# Designing an antibody Fv against a DUF357 protein

The target was a DUF357 domain-containing protein, or possibly one domain of it, from a Candidatus Aenigmatarchaeota archaeon. Its site was mostly helical, mixing charged and hydrophobic side chains.

Target: MLEEELEQEIDKWTQRIHVKRKTVVVLDQAQEHLLNNIDAYIADSKHFLEKKDMIRSFEALVWAWSWIEILEELGVLMSKTGTHAE

Starting Fv: VH: QVQLQQSGAELMKPGASVKISCKATGYTNSNYLMEWVKQRPGHGLEWIGEIDVLLGIANYNEKFKGKATFTADTSSNTAYMQLSSLTSEDSAVYYCARTLYHNPDVMDYWGQGTSVTVSS VL: DIKMTQSPSSMYASLGERVTITCKASQDIQGFVSWFQQKPGKSPKTLIYRFNNLLDGVPSRFSGSGSGQDYSLTISSLEYEDMGIYYCLQTYQEPLTFGSGTKLEIK

A model of the two together, with the target as the first chain:
């Protein structure tokens, strides 16, 4: 069922975002506020999941993930487990 | 002002289980990790693990897998640690400490500690 | 697991002295070190995170330094209230691991 598949994807990406979010830090402490929207999207995903709005729950995780990767690629964030991400 | 309030001291018999609570008050952000730390004389401080209180995802130090179990209740802003199959090795002071997503790697507020004593 | 070798294990110092406590990690931890103070009968208190950032409310006589595997906590001028046990913690890699502690006493 499509709904069951989407629930499974949400669970998978929730685990992935949890690990990813823990491993990234801002390179410049003055830029910590740039994480606010990422953390808000993670919270929105939980909120929508509790309301059984699976589409918006999944969308919020994709946004959070995408922003983490974009900011990491731009050198705003670094990964603690990413060697040579200096 | 943020405060972490832990449950009171416990005197337990071997083989029992105990559940320690850690309630955060004065807090406006729900996105944090609750860290759990063990302190015994002669053994220093040991990281037991952590729980993401928003997502309910726990990570354990391998040494404490099967010993410790973390849960969180977001409605009461309370995290819990259960210790199972208690032995004298589990007699210690246990601390909770908060790590914010915004400032990872900072245990910025600590609970007052919960003393667990396992008698013979 | 990353081992944190903290030294000295204990020390005596006089009021107004400069005190330095060191931690050596078993591998490069890229500055992911925190420092804690624990006074007798109290919970730990975080002083420094990410090797050199003081938490708000921590006196400016405390400072952190280091790179790679080698990190230090310095008290520029020791005060009576600085007595206690000091711990380092690496936050680079799970499991998080503490140093064994340094007991600081005033003579």
């Amino acid at each position: 069922m499509l709904e069951e598949e989407l629930e499974q994807e949400i669970d998978k990406w929730t685990q992935r975002i949890h690990v990813k979010r823990k491993t990234v830090v801002v390179l410049d402490q003055a830029q910590e506020h740039l994480l606010n929207n990422i953390d808000a999207y993670i919270a929105d995903s939980k909120h929508f999941l509790e309301k059984k709005d699976m589409i918006r729950s999944f969308e919020a995780l994709v946004w959070a993930w995408s922003w983490i990767e974009i900011l990491e690629e731009l050198g705003v964030l670094m990964s603690k487990t990413g060697t040579h991400a200096e | 002002q943020v405060q972490l309030q832990q449950s009171g001291a416990e005197l337990m018999k071997p083989g029992a289980s105990v559940k320690i609570s850690c309630k955060a008050t004065g807090y406006t952000n729900s996105n944090y990790l609750m860290e759990w730390v063990k302190q015994r004389p002669g053994h220093g401080l040991e990281w037991i693990g952590e729980i993401d209180v928003l997502l309910g995802i726990a990570n354990y130090n391998e040494k404490f897998k099967g010993k410790a179990t973390f849960t969180a209740d977001t409605s009461s802003n309370t995290a819990y640690m259960q210790l199972s199959s208690l032995t004298s090795e589990d007699s210690a002071v246990y601390y909770c400490a908060r790590t914010l997503y915004h400032n990872p790697d900072v245990m910025d507020y600590w609970g007052q500690g919960t003393s667990v004593t396992v008698s013979s | 697991d990353i081992k944190m070798t903290q030294s000295p294990s204990s020390m005596y110092a006089s009021l107004g002295e400069r005190v330095t406590i060191t931690c050596k990690a078993s591998q490069d931890i890229q500055g992911f070190v925190s420092w804690f103070q624990q006074k007798p009968g109290k919970s730990p208190k975080t002083l420094i995170y990410r090797f050199n950032n003081l938490l708000d409310g921590v006196p400016s006589r405390f400072s952190g330094s280091g790179s790679g595997q080698d990190y230090s906590l310095t008290i520029s001028s020791l005060e009576y209230e600085d007595m206690g046990i000091y711990y380092c913690l690496q936050t680079y890699q799970e499991p998080l691991t503490f140093g064994s502690g340094t007991k600081l006493e005033i003579k």

Numbering is sequential along each chain. Binder residues are labelled VH or VL; unlabelled residues are the target's. Every structure, and every judgement that binding rose, fell or held, was computed rather than measured.

Initially, VH CDR2 covered H18 and I42, VH E50 and VL E94 paired with K22, and VH D105 paired with K80. Each trial modified the parent sequence, the best design so far.

## Trial 1

Substituting D to E at VH position 52, R to E at VL 50 and Y to G at VL 92 was predicted to be strongly deleterious. The original side chains had packed against H18, V25 and K80, respectively. No reliable pose emerged to show which change mattered.

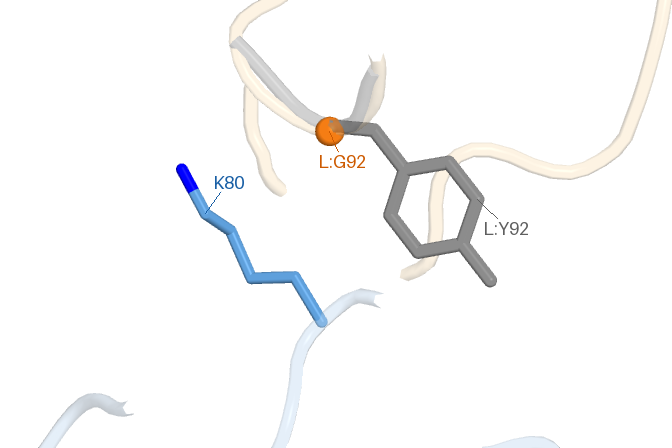
Y to G at VL 92 near K80, overlaid on the parent pose, with the old side chain gray, the new residue orange and the target blue. Only one of the repeated predictions is pictured each time, with dashes for its possible hydrogen bonds; the text goes by what most predictions agree on, which may be fewer bonds.

## Trial 2

With N to M at VH position 31, L to I at VH 55 and F to D at VL 32, the Fv was much less likely to bind, by the model. Its placement was uncertain, but aspartate plausibly suited V25 less than the hydrophobic ring had.

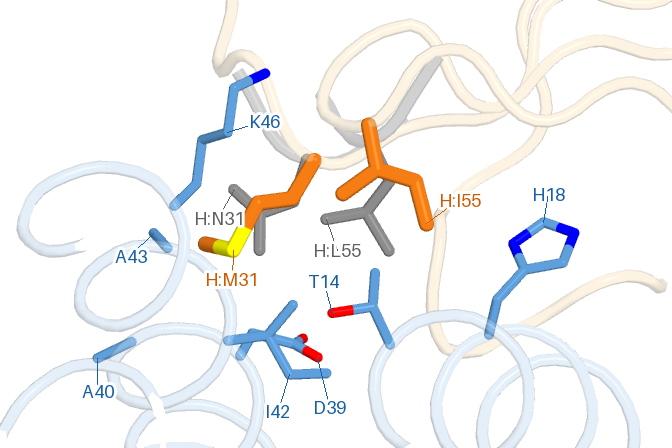
The VH 31 and 55 substitutions near T14, H18, D39 and I42, overlaid on the parent pose.

## Trial 3

Combining L to F at VH position 54, L to V at VH 55 and F to M at VL 32 was predicted to be highly deleterious. Both leucines had touched I42, and the variant could not be placed confidently. Hydrophobicity alone was apparently insufficient.

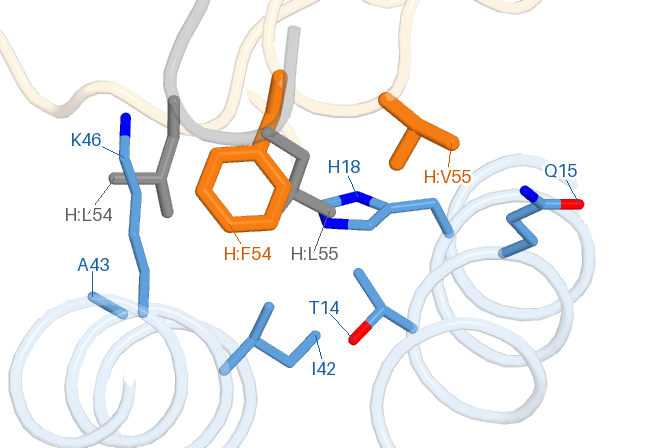
The VH 54 and 55 substitutions beside T14, H18, I42 and K46.

## Trial 4

H to I at VH position 102, Y to L at VL 92 and L to Y at VL 96 were together predicted to be beneficial. Isoleucine packed against E32, which histidine had only grazed, perhaps offsetting the hydrogen bond VL 92 lost to K80. Both new VL residues brushed K80. All three substitutions were kept.

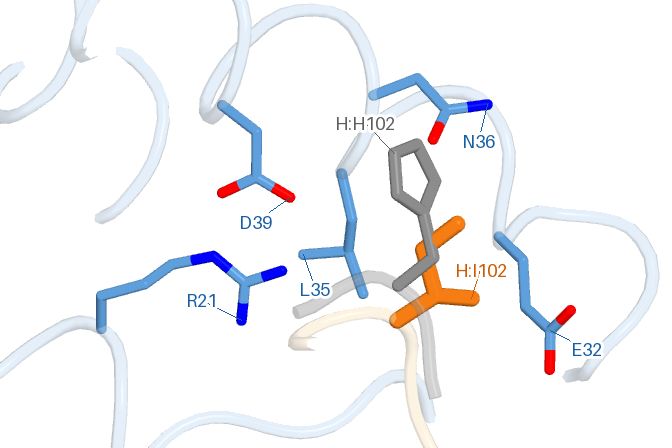
H to I at VH 102 near E32 and L35.

## Trial 5

Y to N at VH position 101 was predicted to be neutral. Asparagine gave up tyrosine's packing against R21 and D39 and its backbone hydrogen bond to R21, suggesting that these contributed little. The parent sequence retained tyrosine.

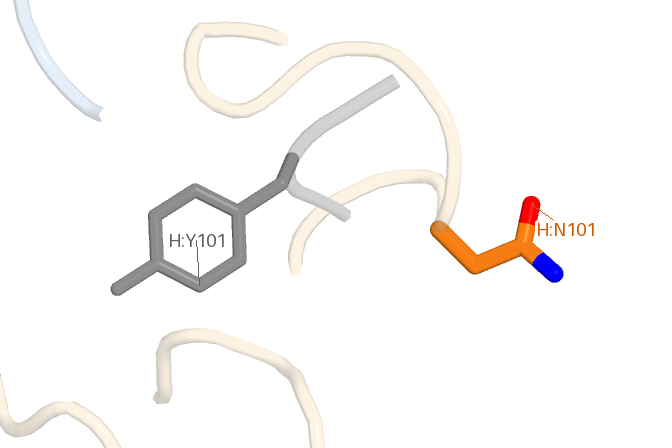
Y to N at VH 101, with the parent overlaid on the new pose.

## Trial 6

By the model, L to Y at VH position 33 made the Fv more likely to bind. Leucine had scarcely reached K22, whereas tyrosine packed against it, probably because a broad ring suits lysine's hydrocarbon stem. K22 also exchanged its salt bridge with VL E94 for one with VH E35. Tyrosine was carried forward.

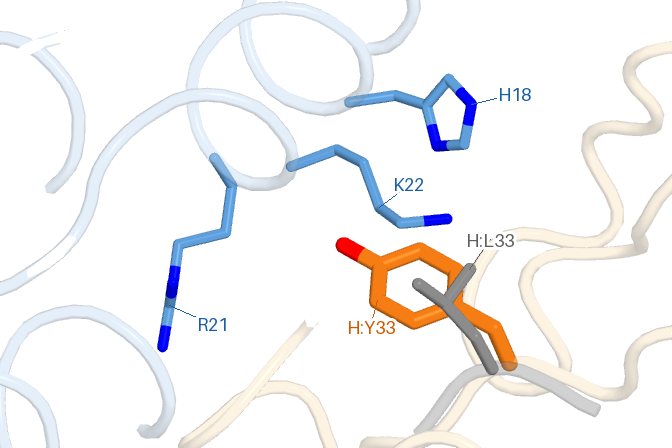
L to Y at VH 33 beside H18, R21 and K22.

## Trial 7

In VH, N to R at position 31, Y to L at 33 and L to F at 55 were predicted to be strongly deleterious. Arginine paired with D39 but approached the positive R21, while phenylalanine traded H18 for K46. The previous trial's gains at K22 vanished, a likely contributor.

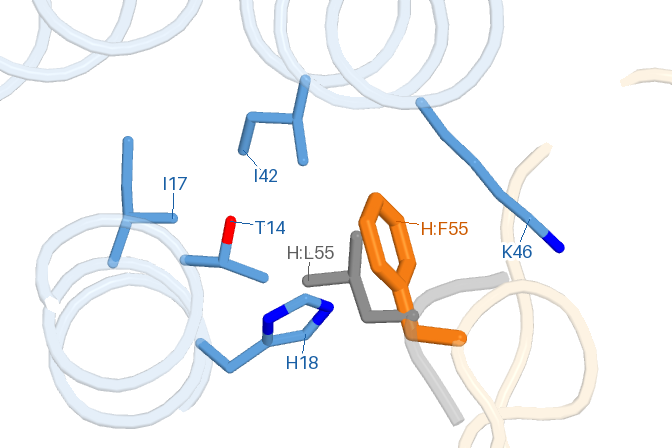
L to F at VH 55 among T14, H18, I42 and K46.

## Trial 8

Three VH substitutions, I to T at position 57, N to Q at 59 and V to L at 106, were predicted to be beneficial and were kept. Threonine preserved isoleucine's packing while adding hydrogen bonds to H18. The longer glutamine bonded to Q15 and reached V19; VH 106 remained out of contact. VH E50 also replaced VH D52 as a hydrogen-bond partner of H18. This rearranged polar network may explain the gain.

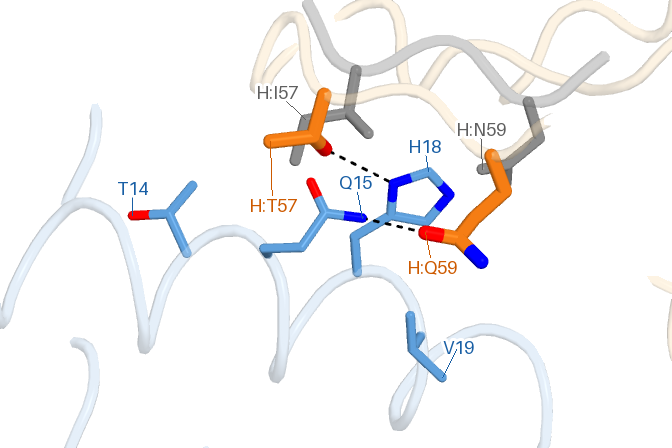
The VH 57 and 59 substitutions along T14, Q15, H18 and V19.

## Trial 9

L to Y at VH position 54 left the Fv far less likely to bind, by the model. Local contacts did not explain this, since tyrosine kept them and added packing against K46. Elsewhere, VH D105 lost its salt bridge to K80, possibly because the bulkier ring shifted the Fv.

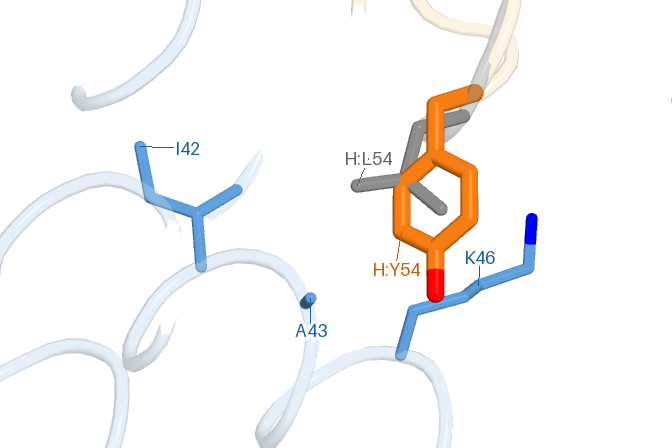
L to Y at VH 54 beside I42, A43 and K46.

## Trial 10

For D to Q at position 52, L to V at 54 and I to T at 102, all in VH, the predicted effect was severely deleterious. The parent residues had touched H18, A43 and L35, respectively, but no trustworthy pose revealed what became of those contacts.

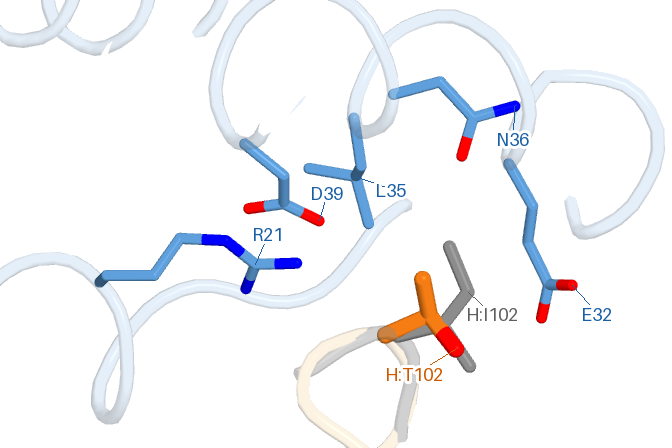
I to T at VH 102 near E32 and L35.

## Trial 11

Q to N at VH position 59, I to T at VH 102 and F to W at VL 32 made binding much less likely, by the model. Tryptophan retained the contacts with V25 and K80, but the smaller VH side chains stopped packing against H18, V19, E32 and L35. The bridge from VH D105 to K80 also broke.

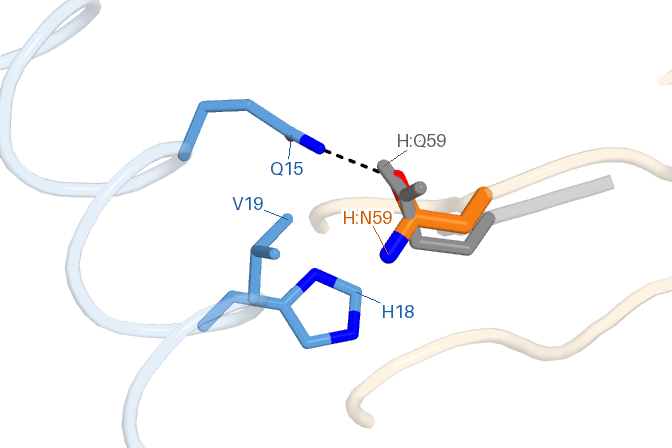
Q to N at VH 59 beside Q15, H18 and V19.

## Trial 12

Together, N to D at VH position 29, V to T at VH 53 and R to K at VL 50 were predicted to be beneficial and entered the parent sequence. Arginine had grazed V25, and none of the new residues touched the target consistently, so contacts left the gain unexplained.

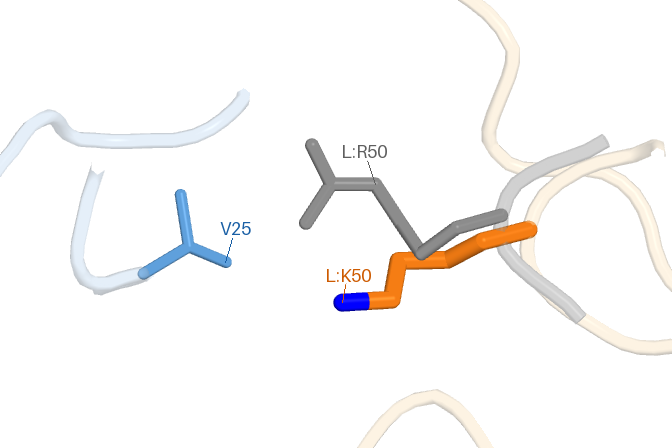
R to K at VL 50 near V25.

## Trial 13

Reverting T to I at VH position 57, Q to N at VH 59 and Y to L at VL 96 was predicted to be deleterious. H18 regained hydrogen bonds to VH 52 and 59 but lost those to VH 50 and 57, suggesting that the parent's arrangement suited it better.

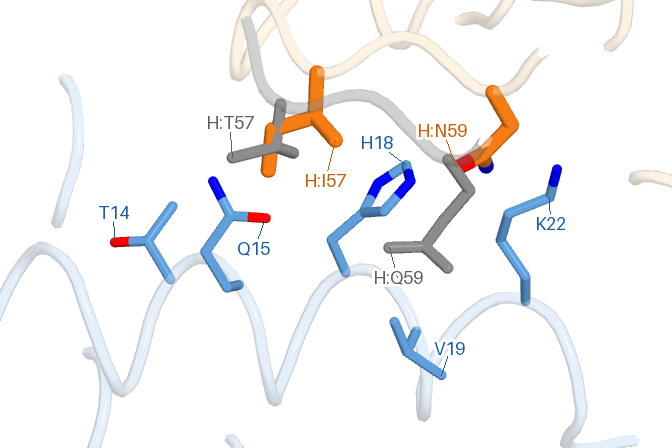
The VH 57 and 59 reversions near Q15, H18 and V19.

## Trial 14

An Fv carrying Y to L at VH position 33, E to A at VH 35 and F to M at VL 32 was far less likely to bind, by the model. No dependable pose was found. Removing both a ring and a counter-charge from K22 was a plausible cause.

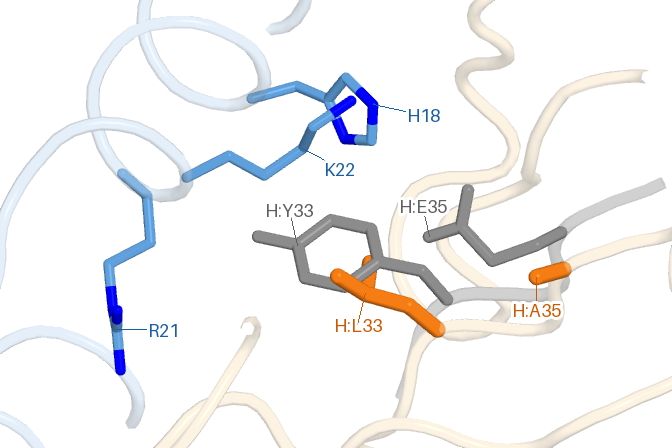
The VH 33 and 35 substitutions beside H18, R21 and K22.

## Trial 15

The combination of E to Y at VH position 50, Y to R at VH 101 and Y to D at VL 96 was predicted to be deleterious. VH Y50 still packed against H18 and K22 but lacked glutamate's hydrogen bond and salt bridge. Arginine's new bridge to D39, close to the like-charged R21, apparently did not compensate. VL D96 made no lasting contact.

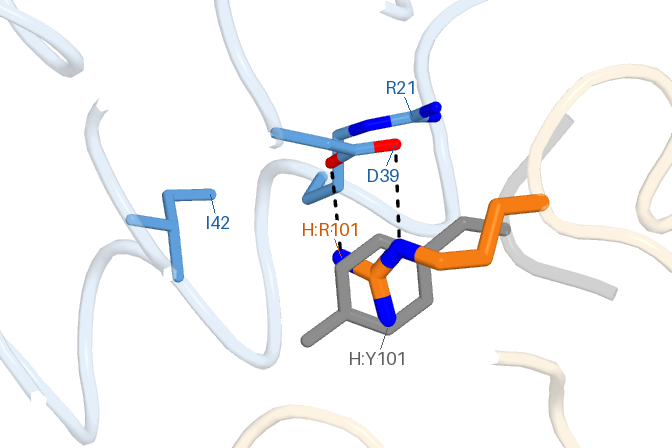
Y to R at VH 101 near R21, D39 and I42.

## Trial 16

Within VH, E to K at position 50, D to I at 52 and L to M at 54 were predicted to be highly deleterious. The pose was unresolved, although a lysine replacing an acidic partner of K22 might well repel it.

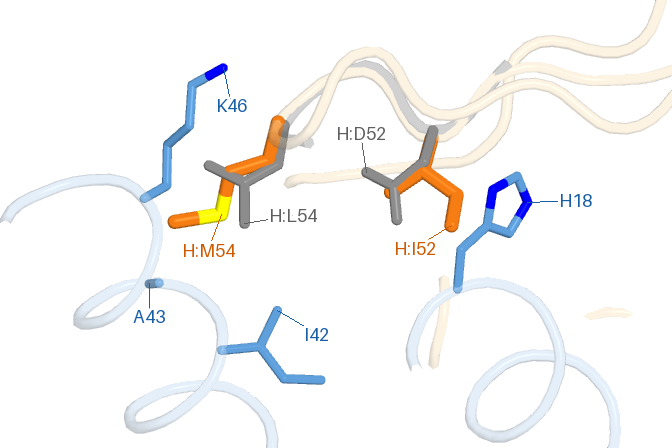
The VH 52 and 54 substitutions near H18, I42 and K46, overlaid on the parent pose.

## Trial 17

After L to P at VH position 54, Y to L at VH 101 and P to Q at VH 104, binding was much less likely, by the model. No convincing complex emerged. Proline may have distorted the loop where leucine had met I42, A43 and K46.

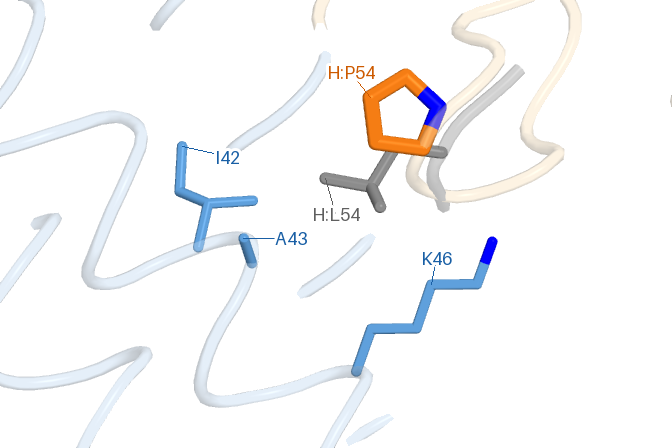
L to P at VH 54 beside I42, A43 and K46.

## Trial 18

The VH substitutions Y to K at position 33, L to I at 54 and I to L at 102 were predicted to be strongly deleterious. Placement was again uncertain. Lysine may have repelled K22 where tyrosine had packed, though altered branching at the other positions could also have mattered.

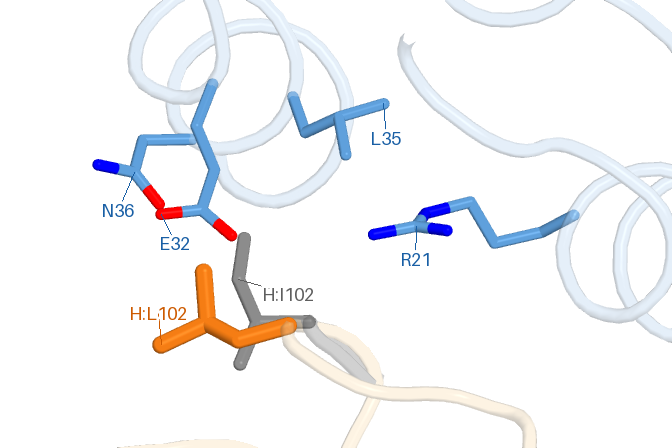
I to L at VH 102 near E32 and L35, overlaid on the parent pose.

## What the predictions favored

The best design arose in trial 12 and included the substitutions from trials 4, 6 and 8. By the model, it was far more likely to bind than the starting Fv, and its interface was confidently predicted.

Final Fv: VH: QVQLQQSGAELMKPGASVKISCKATGYTDSNYYMEWVKQRPGHGLEWIGEIDTLLGTAQYNEKFKGKATFTADTSSNTAYMQLSSLTSEDSAVYYCARTLYINPDLMDYWGQGTSVTVSS VL: DIKMTQSPSSMYASLGERVTITCKASQDIQGFVSWFQQKPGKSPKTLIYKFNNLLDGVPSRFSGSGSGQDYSLTISSLEYEDMGIYYCLQTLQEPYTFGSGTKLEIK

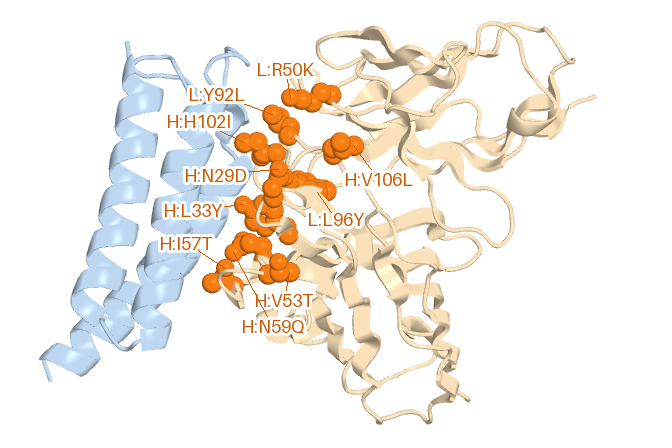
The final complex, with the target pale blue, the binder pale orange and the substituted side chains as orange spheres.

The predictions favored surrounding K22 with an aromatic ring at VH 33 and glutamates at VH 35, VH 50 and VL 94. Beside Q15 and H18, they preferred side chains that both packed and hydrogen-bonded, VH T57 and VH Q59, although neither was tested alone.

Hydrophobic contacts flanked this polar center: VH L54 and VH L55 at I42, VH I102 at L35, and VL F32 at V25 and the stem of K80, whose charge was met by VH D105. VH 101 appeared more tolerant.

The predictions argued against removing the acids near K22, placing positive charge near R21 or K22, and replacing VH L54 or VL F32, even with other hydrophobic residues. Of these cautions, only the one against tyrosine at VH 54 rested on an isolated substitution.